# Fitting a nanobody to a charged helical surface

How does a binder grip a surface crowded with arginine and lysine? Their charged tips invite polar partners, while their long stems offer room for packing. This largely helical site on a J domain-containing protein from Candidatus Altarchaeota poses that problem.

Target: MESDNFEQIDKARKSLNLGETATLKEIKEAYRELVKRYHPDRYKGRKKKEFEERMKEINKAYKLIMEYCENYRYSFTKKGVEDFYSKYMKGFQEDWMWGPGKENKEIKKDDYRGI

Starting nanobody: QVQLVESGGGLVQAGGSLRLSCAASGNIHNIVYAGWYRQTPGSQRELVATIIELDGNFAGNTNYVDSVKGRFTISGDNAKNTVYLQMSSLKPEDTAVYYCNLDDYDSRYNEVYDYWGQGTQVTVSS

The two are predicted to dock like this:
Amino acid sequence: MESDNFEQIDKARKSLNLGETATLKEIKEAYRELVKRYHPDRYKGRKKKEFEERMKEINKAYKLIMEYCENYRYSFTKKGVEDFYSKYMKGFQEDWMWGPGKENKEIKKDDYRGI
Amino acid sequence: QVQLVESGGGLVQAGGSLRLSCAASGNIHNIVYAGWYRQTPGSQRELVATIIELDGNFAGNTNYVDSVKGRFTISGDNAKNTVYLQMSSLKPEDTAVYYCNLDDYDSRYNEVYDYWGQGTQVTVSS
């Protein structure tokens, strides 16, 4: 049964070897590792075709996960931003969702749980 | 040095079952592909079943030759670097030497190494 959006996302994250939560950075890193591992050009004949099919499924899964992430609404309200930094990410940069960044001066973390 | 040890072969009556195992020892990093092949005297080695990622849960990570679909199941245990072939409803036509093949991916050098077992005899009597 493939009519369920959860089922599609759950299948895609498993195809990328992701857990039930992941940051965007972790998703991109998982994808890059799979591409390196299953590069079809290092294989011949039937194996190459099988890895080409695996790569197609990886790319489809990545596209779906990235679309989910790209349509996720982030809060830019004072409360939303403060809740994020107080709960999950002490010591991280204010611009870190576009890159590693670093701008928060009080670097402490009480609970590292993801969003 | 990597060594593949196949086990679980032997003599079985038609309709019976066997479970083949292929354990890899030595410097294995990540088994990314495994397969079982079989060969009878005077014939070419035939693909039986393949698996991409021993712990994979994506659609199509296993493939089978038509003659064994529904009767054989390939699986793996990544923690033990072991690949299995569960053979059920065995027929005399399944009599062959079964060979294990593994591809090991070494991420440190971005290289794949291909290994073959020595084979295990499966004989299915009428």

Numbering is sequential along each chain, not by an antibody scheme. Every structure and effect on binding here comes from computation rather than experiment.

## CDR contacts along the target's helices

Q: The binder's N57 grazes target K14, its N110 hydrogen-bonds to target R42, and its D114 forms a salt bridge with target K47. Do N57G, N110D and D114E strengthen predicted binding?

A: No, predicted binding stays about the same, so the starting nanobody remains the working design. D110 forms a salt bridge with R42, E114 keeps the one with K47, and G57 has no steady contact. Similar polar partnerships probably replace the old ones.

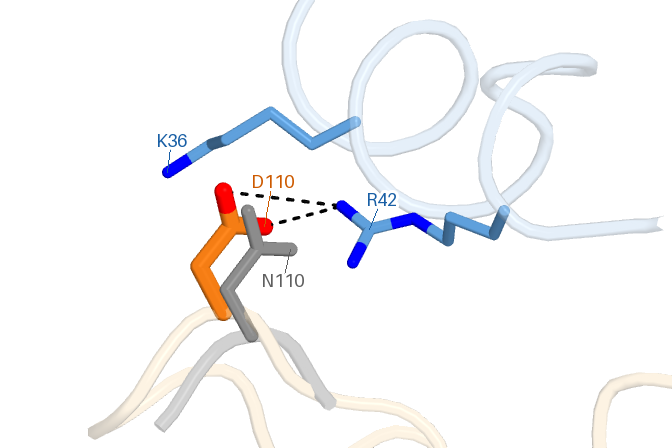
N110D beside target K36 and R42, with the old side chain gray, the new one orange and target residues blue. Dashes in these pictures mark polar contacts in a single prediction; the text goes by what most predictions agree on, which may be fewer bonds.

Q: Binder Y33 lies against target K47, E50 and F51, binder Y33 and T50 hydrogen-bond to E50, and binder V112 touches target R42 and Y43. Would the Y33L, T50V, V112I variant be expected to bind less well?

A: Yes, less well in the prediction. It cannot be placed reliably, so its contacts are unknown. Removing both hydroxyls that bond to E50 is a plausible cause.

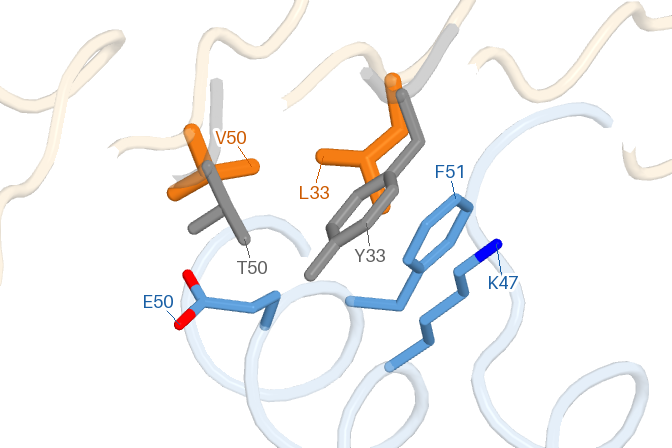
Y33L and T50V near target K47, E50 and F51.

Q: Binder E53 bonds to target Y38 and R54, binder F58 rests on R54, and binder D55 has no steady partner. Would weaker binding be predicted for E53L, D55M and F58Y?

A: No, better binding is predicted, and this becomes the working design. L53 bonds to Y38 through its backbone, M55 meets target N17 and R37, and Y58 meets target K14. Binder N30, L54 and N61 gain contacts with target R37, R54 and E57, respectively. Broader contact may outweigh the lost R54 salt bridge.

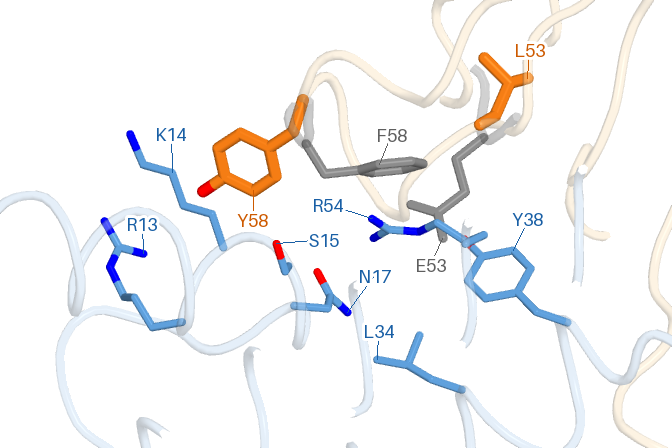
E53L and F58Y with target K14, Y38 and R54.

Q: Binder I52 nestles among target Y38, E50, F51 and R54, binder Y105 leans on target R37, and binder N110 bonds to target R42. Would dropping the I52V, Y105D, N110S variant mean missing a better predicted binder?

A: No, predicted binding declines. V52 keeps the same neighbors and D105 forms salt bridges with R37 and R42, but S110 hardly reaches R42, and binder N30 and N61 lose their hydrogen bonds. The new charge pairs apparently fail to cover the losses.

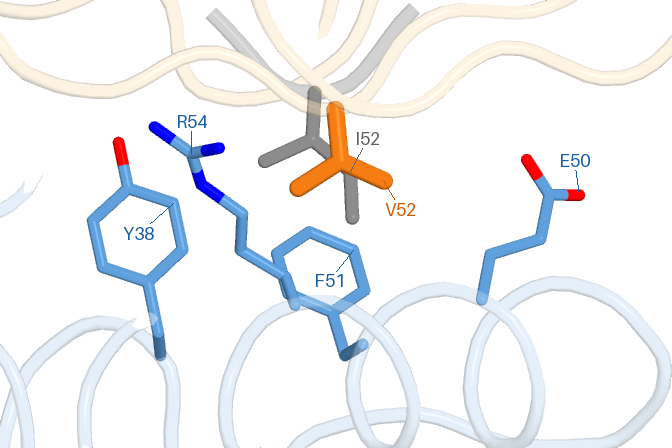
I52V among target Y38, E50, F51 and R54.

Q: Binder L54 and Y105 lie against target R54 and R37, respectively. Compared with the working design, do L54I and Y105L improve modelled binding?

A: No, computed binding declines. I54 touches target Y38 as well as R54, and L105 still meets R37, but binder N30 loses its bond to R37. A flat aromatic ring may suit that arginine better than leucine does.

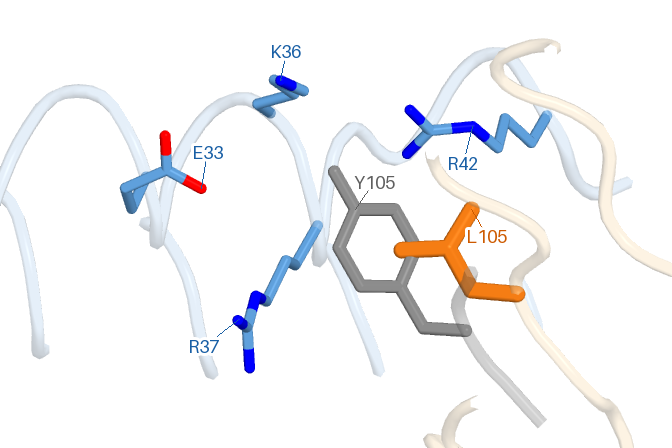
Y105L near target K36, R37 and R42.

## Around target R37, R42 and K47

Q: Binder V32 touches target R37 and Y38, binder M55 touches target N17 and R37, and binder D114 now only grazes target K47. Is computed binding enhanced by V32W, M55Y and D114Y?

A: No, predicted binding is greatly diminished, and no dependable arrangement emerges. The larger aromatic side chains may crowd the interface.

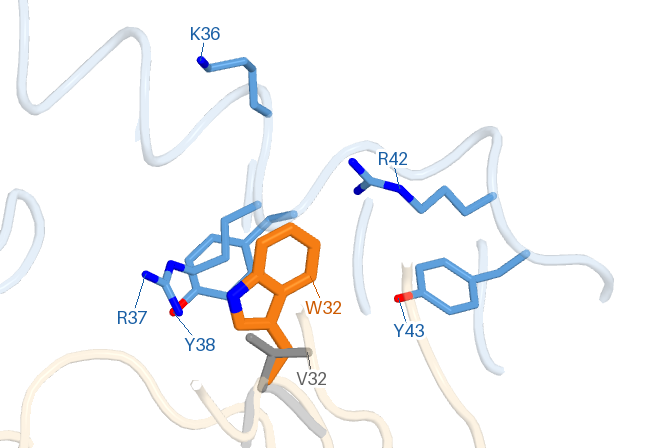
V32W, laid onto the earlier design's pose, near target R37 and Y38.

Q: Binder Y58 rests on target K14, binder D103 pairs with target K47, and binder V112 sits against target R42 and Y43. Do Y58F, D103F and V112S strengthen predicted binding?

A: No, modelled binding gets far weaker, and the binder's placement is uncertain. Phenylalanine cannot replace the K47 salt bridge and serine offers little packing surface, so either could contribute.

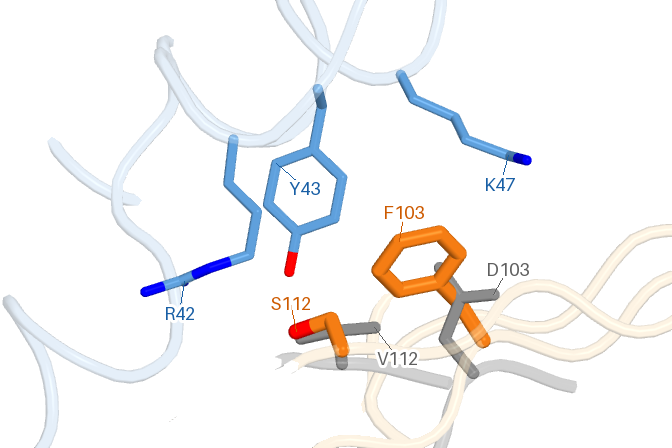
V112S and D103F with target R42, Y43 and K47.

Q: Y58D and Y105D put acids where binder tyrosines touch target K14 and R37. Would this variant be predicted to bind less well than the working design?

A: Yes, it is expected to bind less well. D58 finds no steady partner, while D105 pairs with target R42 instead of R37, and binder N110 and V112 lose their R42 contacts. Opposite charge alone seems a poor substitute for ring packing.

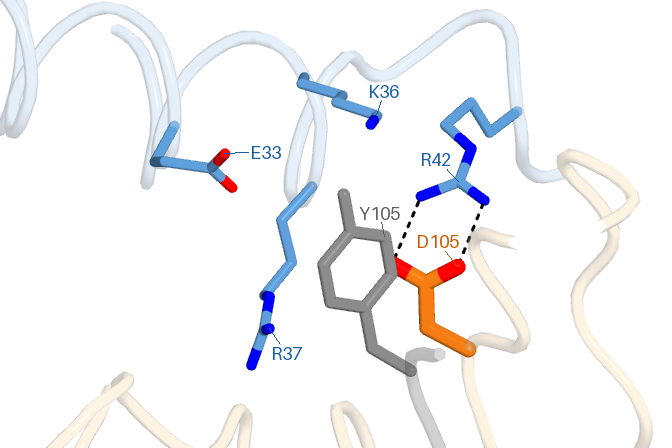
Y105D beside target R37 and R42.

Q: Binder M55 touches target N17 and R37, binder N110 bonds to target R42, and binder V112 meets target R42 and Y43. Would weaker binding be expected with M55V, N110D and V112T?

A: No, comparable binding is predicted, and the working design stays. V55 keeps R37, D110 forms a salt bridge with R42, and T112 hydrogen-bonds to Y43. These polar gains may offset reduced packing and the loss of binder N30's bond to R37.

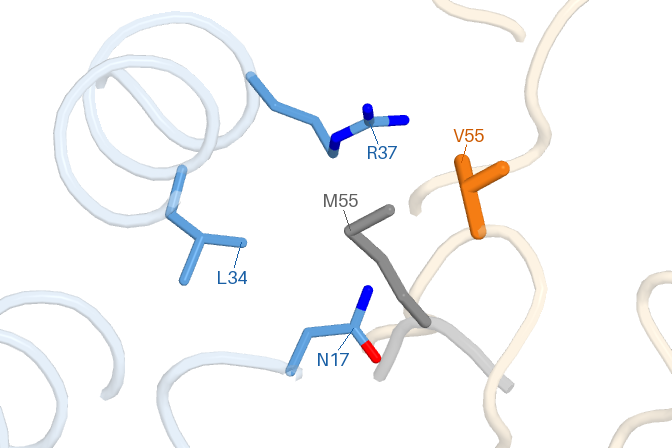
M55V with target N17, L34 and R37.

Q: Binder Y33 bonds to target E50 and lies against target K47 and F51, while binder D114 brushes K47. Would leaving out the Y33M, D114Y variant mean missing a design expected to bind better?

A: No, predicted binding falls sharply, with no trustworthy placement. Methionine lacks tyrosine's ring and hydroxyl, though replacing the acid near K47 could also be responsible.

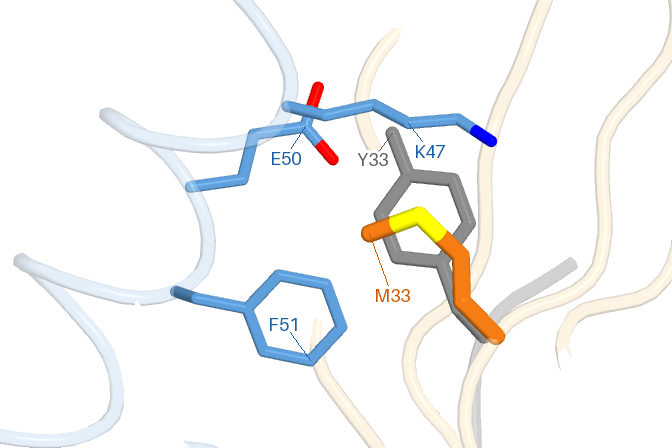
Y33M near target K47, E50 and F51.

## CDR2 and the neighboring target surface

Q: Binder I52 contacts target Y38, E50, F51 and R54, binder L54 touches R54, and binder Y109 has no steady partner. Compared with the working design, do I52V, L54P and Y109R improve computed binding?

A: Yes, predicted binding improves greatly, and all three mutations carry forward. V52 touches only Y38, and neither P54 nor R109 holds a target contact. However, binder N57 now hydrogen-bonds to target R13 and N17. Proline may reshape CDR2 to bring N57 into reach, though no mutation is tested alone.

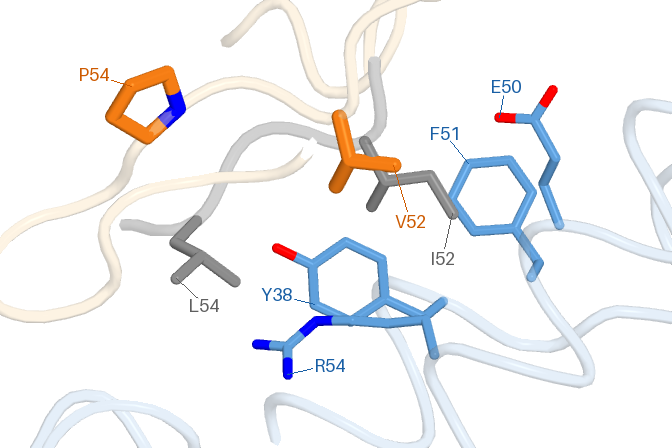
I52V and L54P with target Y38, E50, F51 and R54.

Q: Binder V52 touches target Y38, and binder G56 skims target N17. Is predicted binding enhanced by V52I and G56P?

A: Yes, it is enhanced in the model, giving a new working design. I52 reaches target F51 and R54 as well as Y38, while P56 still only skims N17. Binder M55 gains target L34 and binder Y58 gains N17, although hydrogen bonds to target R13, K14 and L18 disappear. Fuller packing and a stiffer loop may both help.

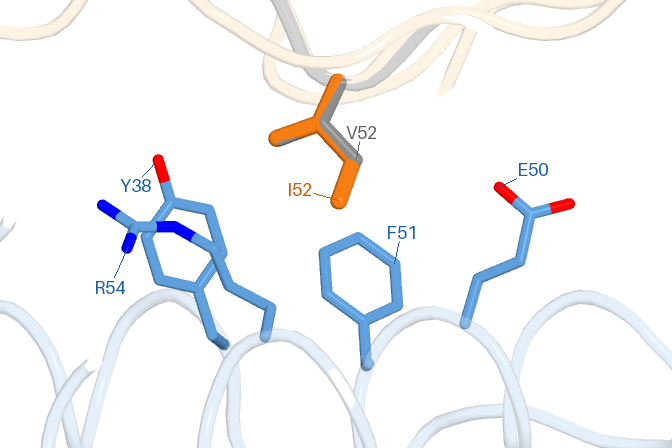
V52I among target Y38, E50, F51 and R54.

Q: Binder P56 brushes target N17, while binder N57 makes a backbone hydrogen bond with N17 and rests against it and target L18. Do P56T and N57D strengthen modelled binding?

A: No, computed binding gets much weaker. T56 settles against N17, but D57 has no lasting contact, and binder Y58 loses its hold on target R54. The loop probably shifts when the proline goes, the charge arrives, or both.

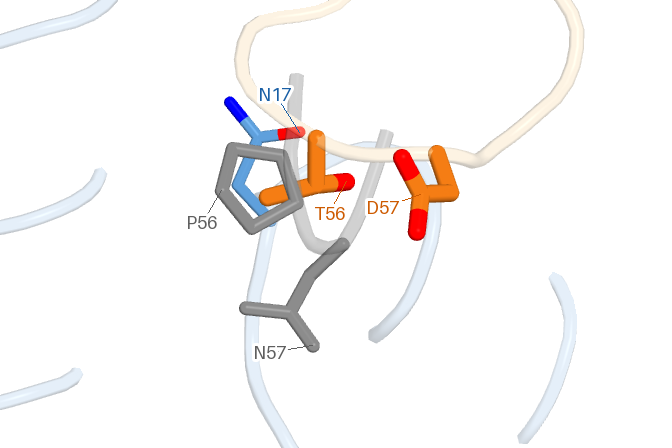
N57D and P56T near target N17, with the old binder laid onto the new pose.

Q: Binder M55 spans target N17, L34 and R37, and binder N57 engages target N17 and L18. Would the M55V, N57G variant be expected to bind less well?

A: Yes, far less well by prediction. V55 loses steady contact, and G57 merely grazes target K14. Each mutation appears earlier in a roughly neutral variant, which suggests that these positions matter more once CDR2 lies against the target's loop.

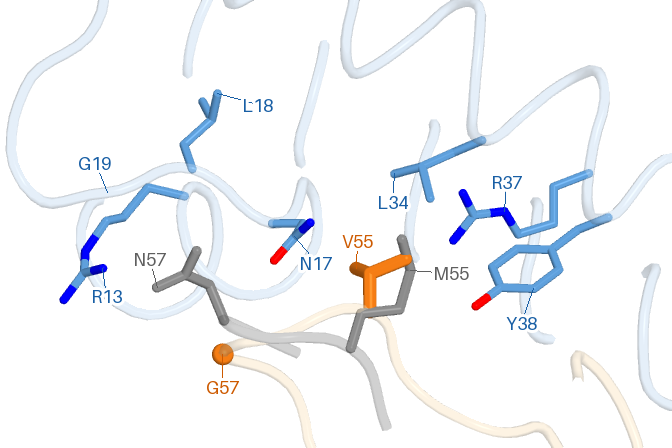
N57G and M55V with target N17, L18, L34 and R37.

Q: Binder N57 meets target N17 and L18, binder Y58 touches N17 and bonds to target R54, and binder D103 pairs with target K47. Would weaker binding be expected from N57T, Y58Q and D103I?

A: Yes, much weaker binding is predicted. T57 disengages, Q58 scarcely reaches target K14 and S15, and I103 lies against target Y43 and K47 without a salt bridge. Binder Y33 also loses target E50. The damage is probably shared across the interface.

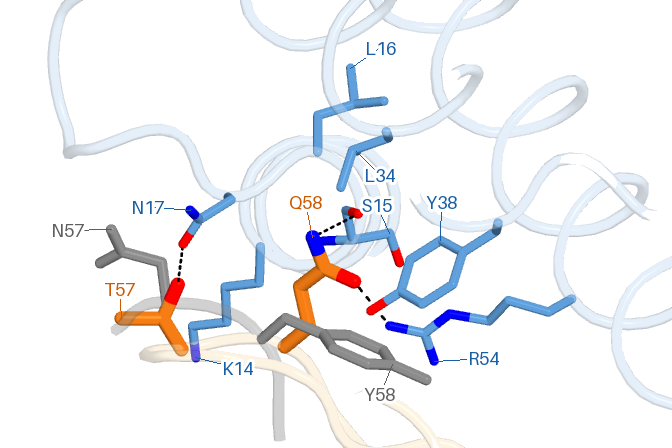
Y58Q and N57T near target K14, S15, N17 and R54.

Q: Binder Y33 engages target K47, E50 and F51, and binder N57 engages target N17 and L18. Would skipping the Y33S, N57K variant mean missing a better predicted binder?

A: No, predicted binding drops steeply, and no reliable complex is available to explain it. Serine may leave a gap where the ring sits, while lysine may be repelled by target R13 and K14.

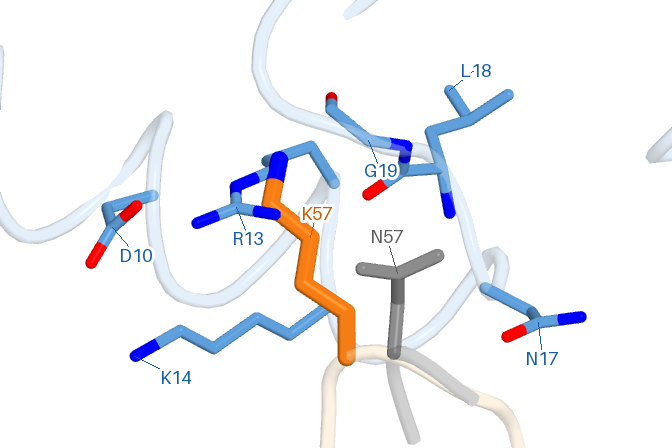
N57K, laid onto the earlier design's pose, near target R13, K14, N17 and L18.

## The whole interface

The best design carries E53L, L54P, D55M, G56P, F58Y and Y109R, with I52 restored. It is predicted to bind far better than the starting nanobody, with a confidently modelled interface.

Final nanobody: QVQLVESGGGLVQAGGSLRLSCAASGNIHNIVYAGWYRQTPGSQRELVATIILPMPNYAGNTNYVDSVKGRFTISGDNAKNTVYLQMSSLKPEDTAVYYCNLDDYDSRRNEVYDYWGQGTQVTVSS

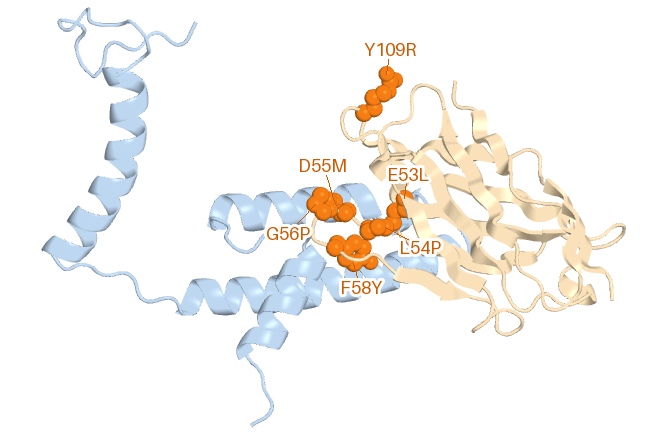
The final complex, with the target pale blue, the binder pale orange and side chains that differ from the start as orange spheres.

The predictions favor a CDR2 shaped for packing: isoleucine at binder position 52 against target Y38, F51 and R54, prolines at 54 and 56, and a long methionine at 55 reaching target L34 and R37. Binder N57 supplies a neutral polar residue at target N17 and L18, and binder Y58 a ring and a hydrogen bond at target R54.

Elsewhere, they favor keeping the hydroxyls of binder Y33 and T50 for target E50, the acid of binder D103 for target K47, and the ring of binder Y105 for target R37. Binder positions 110, 112 and 114 appear to tolerate modest polar changes.

Because the mutations come in groups, these individual roles are inferences. Taken together, the predictions argue against stripping the contacting tyrosines, adding several bulky rings at once, or trading packing for acids simply because the target is positively charged.